Mutating an antibody Fv against 4a-hydroxytetrahydrobiopterin dehydratase

The target was this 4a-hydroxytetrahydrobiopterin dehydratase from Bacteroidota: MWKESNNALYRKFEFKDFSEAFAFMTRVAMEAEKMNHHPRWTNVYNTVEVWLNTHDAGDTVTEKDHKLSARIDRLVKSE

The starting binder was this Fv: VH: QVQLVQSGAEVKKPGASVKVSCKAFGYTSTDYSVHWVRQAPGQGLEWVGWILILNGVTNYAQKFQGRVTMTRDTSISTAYMELSRLRSDDTAVYYCARNTEGDTDLRIWGQGTMVTVSS VL: DIQMTQSPSSVSASVGDRVTIACRASESVNKYLNWYQQRPGKAPQLLIYAASTLQSGVPSRFSGSGSGTDFTLTINSLQPEDFATYYCQQHRGTTRTFGGGTKLEIK

Here is the predicted structure of the unmutated complex.
């Protein structure tokens, strides 16, 4: 689940292996480009951490961040 | 063209609740939010909150926190706003408005629903 | 919450006049500032977004300018259909705030 801290929406994703993590990141990149709204993220092996905020709104959470978080959640299997 | 059609006028007594619906026509995606904006007679626009249709996440103006609930039913392309513990100063036209994919601007507006709260 | 102050609250003008409406935010909203037009008895309509970008179908006599805290809507060469109420609106964060509105009336 996403949580808001330090002026960002944050979620950590864990996958079976690197291939699944990279496939996820590729799909996230496509959604982000469609919105012209891009995350800060890190990847180590099977783990992807994602931070969403809006830089030109003063590095704060905006409605666009909530929209992107919802698109990202759709890319993972239901929980 | 996407069009928003709202439910009809309501007359309520103080202390009651009202639920206004906003149905989208010509729509093909769930990637938008619906905002609710009200306007008391002769007054300006007041933002009530939004609901993100894709996942149901809501954000309410602080003034309405605890009295407003926004929901949606994606199977019939309809968003709802319910306002409880009504009082006379809730008398207003309630508009729904939405953005489109990838933006947050209120581009499409419903026709408005008059809610009258009187004894 | 970000407060939005609009001035003037009303203005009387004639067809062909140039009118300027001001909007000030209590803190920076960068370019997250929209303008809406509302004709009597009608729903508002988006006029300008991102402070200065005209919505599709909006005549070029409308223009918006500003960023940060001070914004201006200008209407050059008023037409009869421009007599309406105009609202600015900030949308920088997750909340929204409208200005109090400016009623543009025929002189």
């Amino acid at each position: 689940m996403w949580k808001e801290s330090n002026n960002a929406l944050y979620r950590k994703f864990e996958f079976k292996d690197f291939s699944e993590a990279f496939a996820f990141m590729t799909r996230v990149a496509m959604e982000a480009e469609k919105m012209n709204h891009h995350p800060r993220w890190t990847n180590v092996y099977n783990t992807v951490e994602v931070w969403l905020n809006t830089h030109d709104a003063g590095d704060t959470v905006t409605e666009k961040d909530h929209k992107l978080s919802a698109r990202i959640d759709r890319l993972v299997k239901s929980e | 063209q996407v069009q928003l059609v709202q439910s009809g006028a309501e007359v309520k007594k103080p202390g009651a609740s009202v639920k206004v619906s906003c149905k989208a026509f010509g729509y093909t995606s769930t990637d938008y939010s619906v905002h609710w904006v009200r306007q008391a007679p002769g007054q300006g626009l007041e933002w009530v909150g939004w609901i993100l249709i894709l996942n149901g996440v809501t954000n309410y103006a602080q003034k309405f926190q605890g009295r407003v609930t926004m929901t949606r039913d994606t199977s019939i392309s309809t968003a709802y706003m319910e306002l409880s513990r009504l009082r006379s100063d809730d008398t207003a036209v309630y508009y729904c408005a939405r953005n489109t994919e990838g933006d947050t601007d209120l581009r499409i507006w419903g026709q408005g629903t008059m809610v009258t709260v009187s004894s | 919450d970000i407060q939005m102050t609009q001035s003037p609250s009303s203005v009387s003008a004639s067809v062909g006049d140039r009118v300027t409406i001001a909007c000030r935010a209590s803190e920076s909203v960068n370019k997250y500032l929209n303008w809406y037009q509302q004709r009597p008895g009608k729903a508002p309509q988006l006029l300008i977004y991102a402070a200065s970008t005209l919505q599709s179908g909006v005549p070029s006599r409308f223009s918006g300018s500003g960023s940060g805290t001070d914004f201006t809507l200008t209407i050059n060469s008023l037409q009869p259909e421009d007599f309406a109420t105009y609202y600015c609106q900030q949308h920088r964060g997750t909340t929204r705030t409208f200005g109090g509105g400016t009623k543009l009336e025929i002189k």

The site centred on a helical stretch of the target from Glu63 to Arg74, with the preceding loop from Thr54 to Thr62 and the nearby helical residues Lys34 and Met35. The heavy chain (HC) covered the helical stretch, while the light chain (LC) held the loop and reached Glu63. Binder residues are labelled HC or LC below, and unlabelled residues are the target's. Numbering is sequential along each chain and follows no antibody scheme. Nothing here was measured; all structures and effects were predicted.

Each variant was compared with its parent, the best design up to that point.

HC D103T/T104S together with LC R96Q produced weaker predicted binding. LC Arg96 had formed a salt bridge with Glu63, which the glutamine only grazed. HC Ser104 kept the threonine's contact with Glu63 but lost Lys64, while the backbone hydrogen bond between HC 103 and Lys67 survived. The lost salt bridge was a plausible cause, though the mutations were not separated.

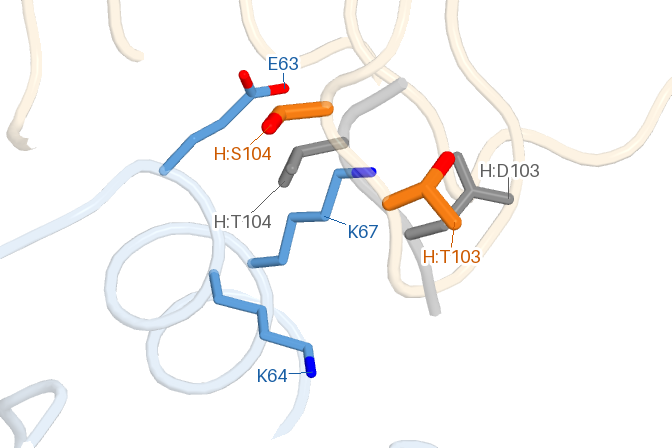
HC T104S and D103T beside Glu63, Lys64 and Lys67, with old side chains gray, new ones orange and target residues blue. Each close-up shows one of several predicted models, with close polar atoms joined by dashes; some don't hold up in repeat predictions, and the text doesn't count them.

HC T104V appeared inconsequential for modelled binding and was not kept. Valine has nearly the shape of threonine and lay against Glu63 and Lys64 just as well, suggesting that this CDR-H3 position had little use for a hydroxyl.

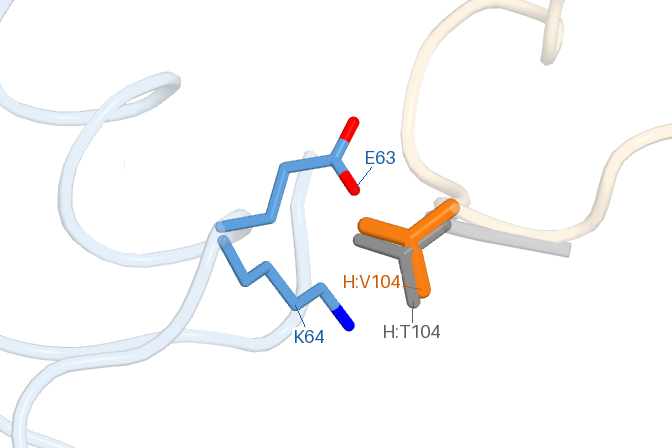
HC T104V beside Glu63 and Lys64.

With HC T104Y, engagement of the target was predicted to be impaired. The tyrosine still met Glu63 and Lys64 and also reached Lys67. More contact was no advantage here, perhaps because the ring crowded charged side chains that other binder residues were holding.

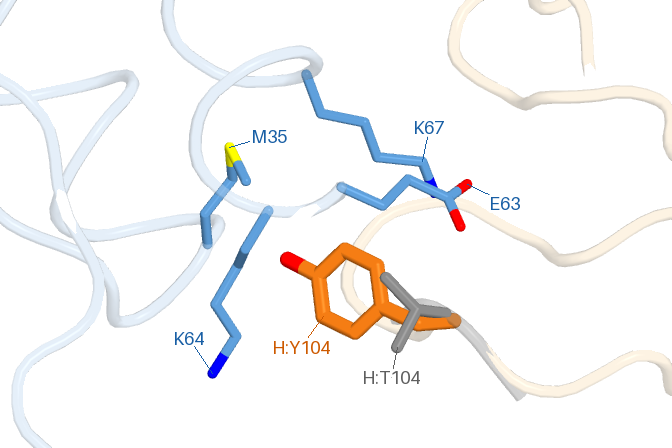
HC T104Y among Met35, Glu63, Lys64 and Lys67.

The HC V57Y variant was expected to bind more strongly than the parent. In CDR-H2, the valine had scarcely reached His66, whereas the tyrosine rested against it. An aromatic ring offers histidine a broad surface, and this one probably extended the cover given by HC Trp50 and HC Leu52. This variant became the parent.

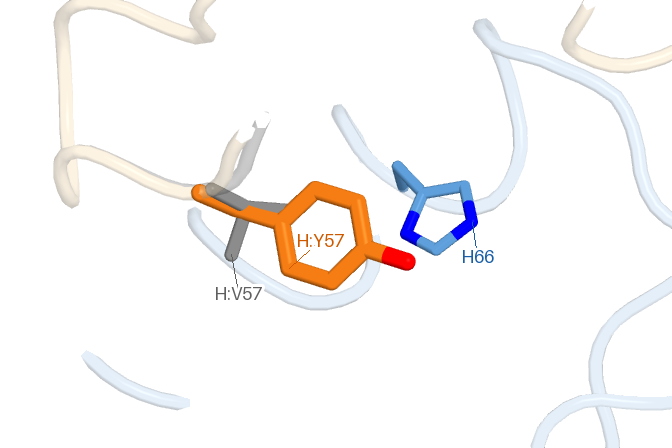
HC V57Y beside His66.

HC N99D/E101P/G102F left the Fv an essentially unchanged partner in the prediction. HC Asn99 had hydrogen-bonded to Glu63 and Lys67; aspartate made a salt bridge with Lys67 but put its negative charge close to Glu63. HC Pro101 gained a backbone hydrogen bond to Arg71 and HC Phe102 settled against Lys34, where the old residues had made only glancing contacts. Gains and repulsion may have cancelled, and the parent stayed.

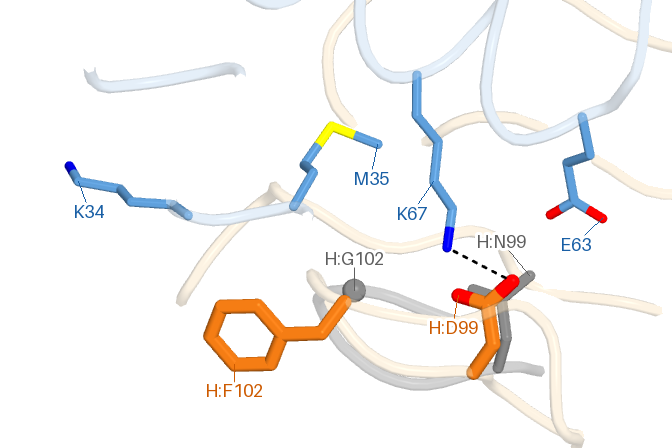
HC N99D and G102F with Lys34, Met35, Glu63 and Lys67.

HC T104V, now in the HC Tyr57 background, produced no real change in computed binding. The valine touched Glu63 but no longer Lys64, so that contact seemed dispensable. Threonine was retained.

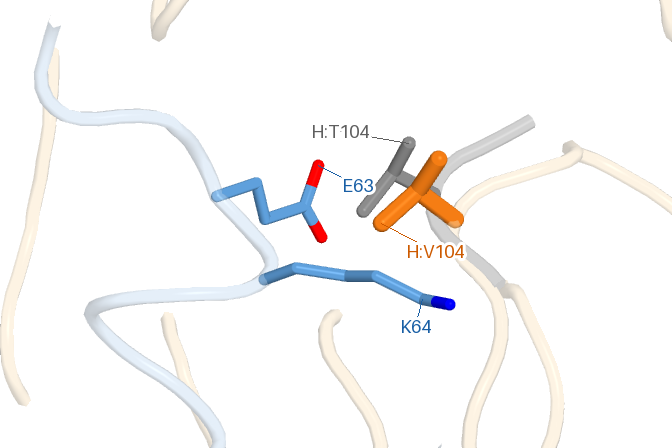
HC T104V with Glu63 and Lys64.

HC L52I/E101P/G102F appeared beneficial to predicted binding. HC Ile52 lay on His66 and Lys67 as the leucine had, HC Pro101 again bonded to Arg71 through the backbone, and HC Phe102 again covered Lys34. Proline may have steadied the loop, and a phenyl ring suits the hydrocarbon stem of lysine. The gain came although HC Asp31 lost its salt bridge with Arg71 and approached the like-charged Glu31. All three mutations were carried forward, with no way to divide the credit from this variant alone.

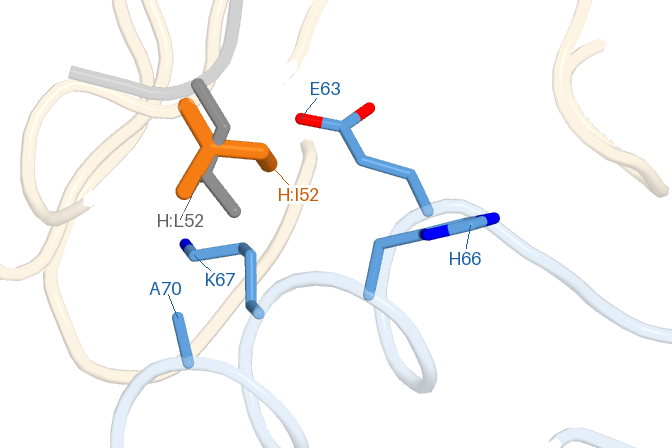
HC L52I with Glu63, His66, Lys67 and Ala70.

With LC Y32F, modelled engagement was preserved. This CDR-L1 residue lost its hydrogen bond to Asp56, but its ring stayed against Asp56 and Ala57, so the hydroxyl seemed to add little. The parent kept its tyrosine.

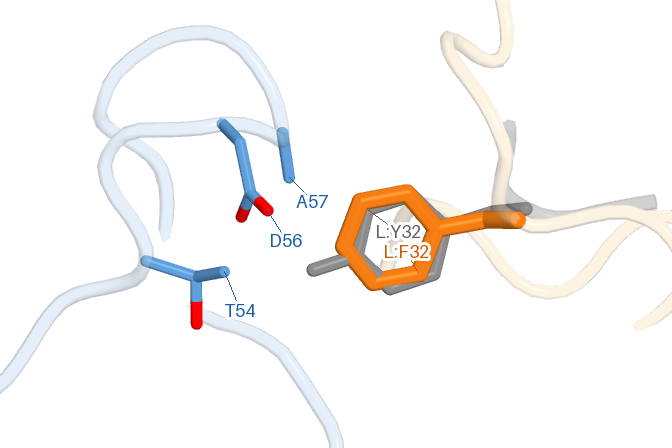
LC Y32F beside Thr54, Asp56 and Ala57.

The HC N99D variant was predicted to bind more strongly than the parent, and replaced it. The asparagine's hydrogen bonds to Glu63 and Lys67 gave way to a salt bridge with Lys67, this time without a close approach to Glu63. That apparently outweighed the loss of the hydrogen bonds from HC Ser33 and HC His35 to Glu63. This design differed from the earlier HC N99D/E101P/G102F variant only by HC Ile52, so the isoleucine mattered in this setting, possibly by adjusting how the helix sat against the aspartate.

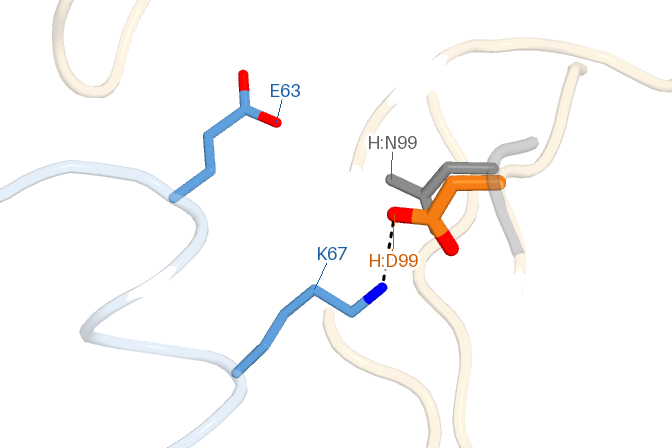
HC N99D beside Glu63 and Lys67.

Engineered into this new parent, LC Y32F left the Fv an equally good partner in the model. The tyrosine now hydrogen-bonded to Lys64 as well as Asp56, and phenylalanine gave that up while staying on Asp56 and Ala57. Again the ring seemed the useful part, and again the mutation was not adopted.

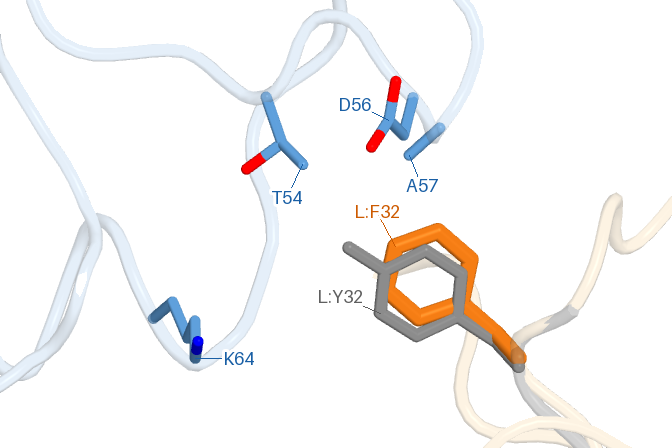
LC Y32F with Thr54, Asp56, Ala57 and Lys64.

HC D99W/P101D/F102Y produced far weaker predicted binding. Tryptophan spread over Glu63, Lys64 and Lys67 in place of the salt bridge, HC Asp101 found no stable partner, and HC Tyr102 lay on Thr62 instead of Lys34. HC Asp103 also lost its backbone bond with Lys67, which suggested a displaced CDR-H3. HC Asp31 switched its salt bridge from Arg74 to Arg71, and renewed hydrogen bonds from HC Ser33 and HC His35 to Glu63 did not compensate.

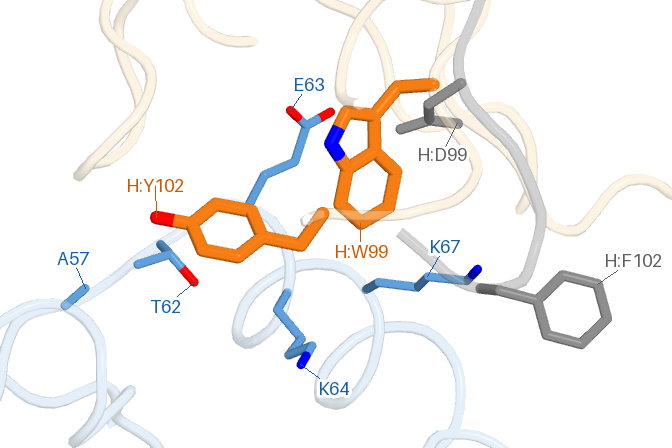
HC F102Y and D99W with Ala57, Thr62, Glu63, Lys64 and Lys67, the parent overlaid on the variant's pose.

LC R92K appeared detrimental to computed binding. Lysine kept the charge and the contact with Ala57 at this CDR-L3 position, but not the arginine's hydrogen bond to the Ala57 backbone, which probably needed the longer reach of the guanidinium. HC Asp99 also came close to Glu63, and HC Thr104 left Lys64.

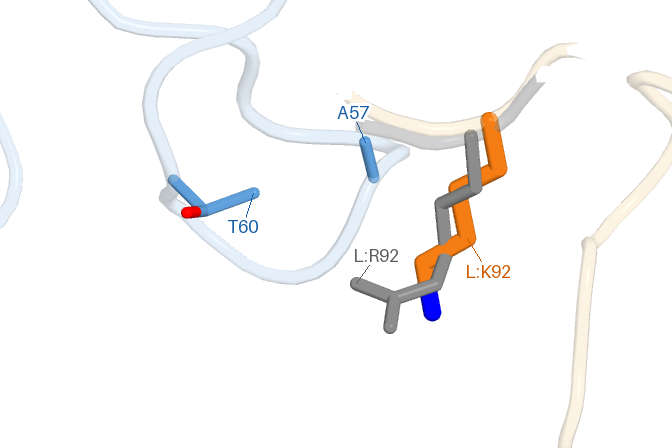
LC R92K beside Ala57 and Thr60.

With HC L54F, engagement was expected to suffer. The leucine had fitted against Ala70, Arg71 and Arg74. Phenylalanine lost Arg71, and its neighbour HC Asn55 lost Ala70, as though the larger, flat ring held this part of CDR-H2 off the helix.

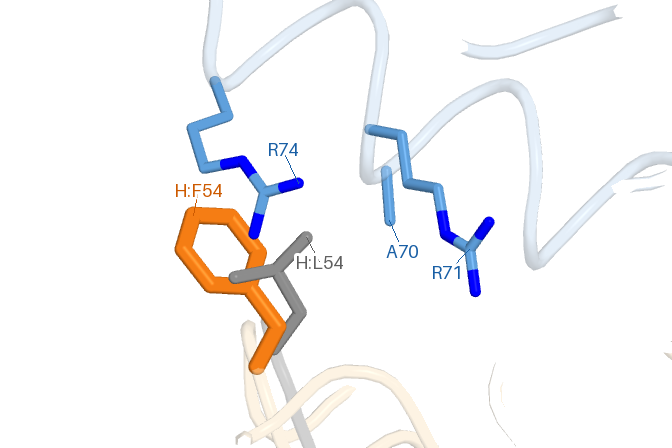
HC L54F with Ala70, Arg71 and Arg74.

The LC Y32K variant showed weaker modelled binding than the parent. Lysine formed a salt bridge with Asp56 but gave up the tyrosine's hydrogen bonds and its packing against Asp56 and Ala57. LC Arg92 lost its bond to the Ala57 backbone, and HC Asp99 neared Glu63. Since phenylalanine had been tolerated, the missing ring was the likely problem.

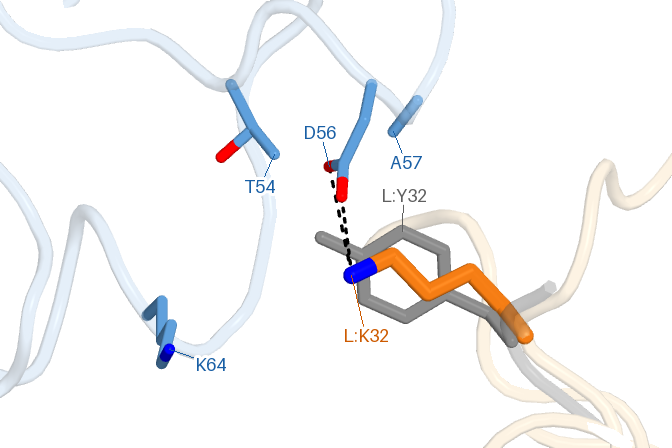
LC Y32K with Thr54, Asp56, Ala57 and Lys64.

Reverting to glycine with HC F102G made the Fv a far looser predicted partner. Contact with Lys34 vanished, and the glycine merely brushed Met35 and Lys64. Backbone hydrogen bonds from HC Pro101 to Arg71 and from LC Gly93 to Glu63 went too, as did the HC Thr104 contact with Lys64, while HC Asp31, HC Ser33 and HC His35 recovered their starting interactions. This single mutation showed the phenylalanine's importance, and suggested that it set the pose well beyond its own contact.

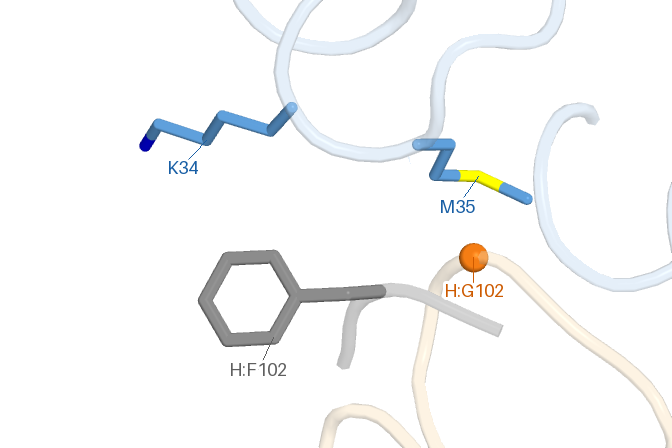
HC F102G beside Lys34 and Met35.

HC D31Y/F102Y with LC N30F produced much weaker computed binding. In the parent, HC Asp31 formed salt bridges with Lys34 and Arg74, HC Phe102 covered Lys34, and LC Asn30 hydrogen-bonded to the Asp56 backbone. The variant could not be placed reliably on the target, so its contacts could not explain the loss or single out a mutation.

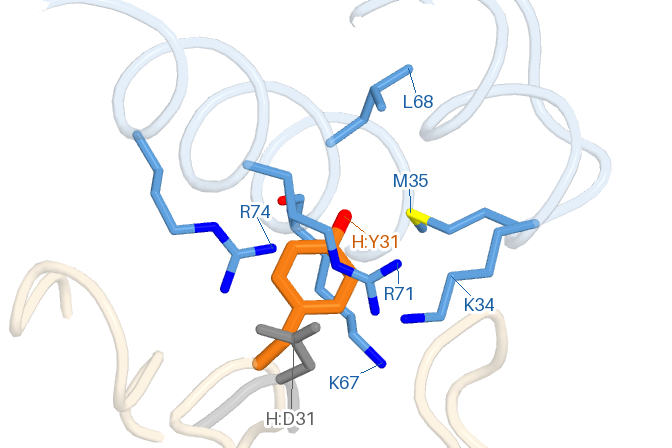
HC D31Y near Lys34, Arg71 and Arg74, the variant overlaid on the parent's pose.

HC T104K appeared severely detrimental to predicted binding. The threonine had sat against Glu63 and Lys64, and no trustworthy pose emerged for the lysine. A long, positive side chain near Lys64 and Lys67 could bring both crowding and repulsion, but that remained an inference from the parent.

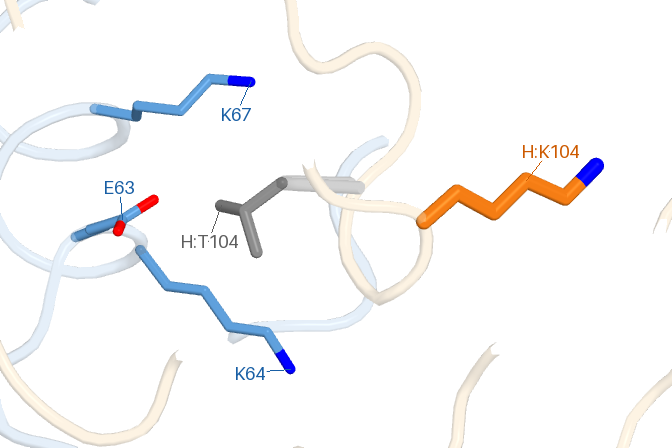
HC T104K with Glu63, Lys64 and Lys67, the variant overlaid on the parent's pose.

With HC I52T, modelled engagement was impaired. The smaller, polar threonine made no lasting contact where isoleucine had lain on His66 and Lys67, and HC Asp99 again came close to Glu63. This fitted the idea that HC Ile52 helped position the helix.

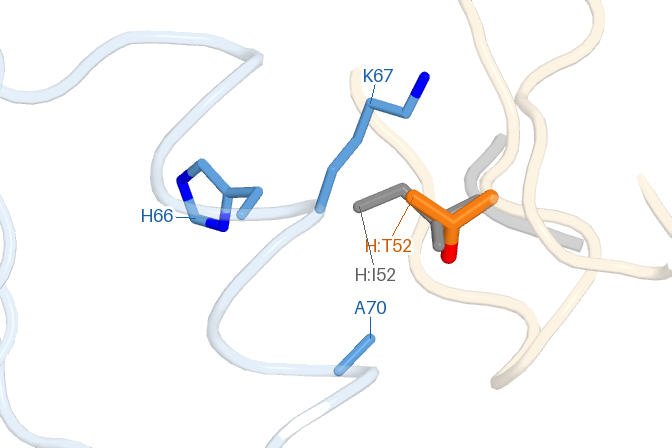
HC I52T with His66, Lys67 and Ala70.

The best design overall carried HC L52I/V57Y/N99D/E101P/G102F and an unchanged LC: VH: QVQLVQSGAEVKKPGASVKVSCKAFGYTSTDYSVHWVRQAPGQGLEWVGWIIILNGYTNYAQKFQGRVTMTRDTSISTAYMELSRLRSDDTAVYYCARDTPFDTDLRIWGQGTMVTVSS VL: DIQMTQSPSSVSASVGDRVTIACRASESVNKYLNWYQQRPGKAPQLLIYAASTLQSGVPSRFSGSGSGTDFTLTINSLQPEDFATYYCQQHRGTTRTFGGGTKLEIK

It was predicted to bind far better than the starting Fv, with moderate confidence in the modelled interface.

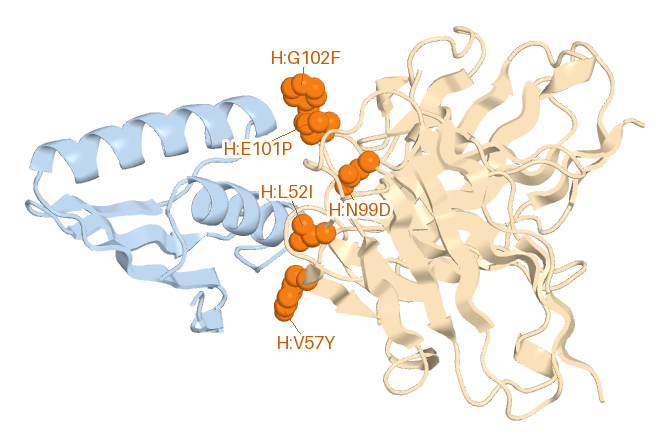
The final complex, with the target pale blue, the binder pale orange and side chains that differ from the start as orange spheres.

The predictions favored a binder that paired the helix's charges and covered the surfaces around them. In CDR-H3 that meant phenylalanine at HC 102 against Lys34, aspartate at HC 99 facing Lys67 but clear of Glu63, and a compact threonine or valine at HC 104. HC Pro101 accompanied these, though it was never tested alone. In CDR-H2 they favored isoleucine at HC 52 and tyrosine at HC 57 around His66, and leucine over phenylalanine at HC 54. The target's loop was best served by an aromatic ring at LC 32, with or without a hydroxyl, and by arginine at LC 92. The salt bridges of HC Asp31 and LC Arg96 seemed worth keeping, on the weaker evidence of combined mutations. The changes to avoid were bulk or positive charge at HC 104, stripping hydrophobic surface from HC 52 or HC 102, and trading the ring at LC 32 for a salt bridge.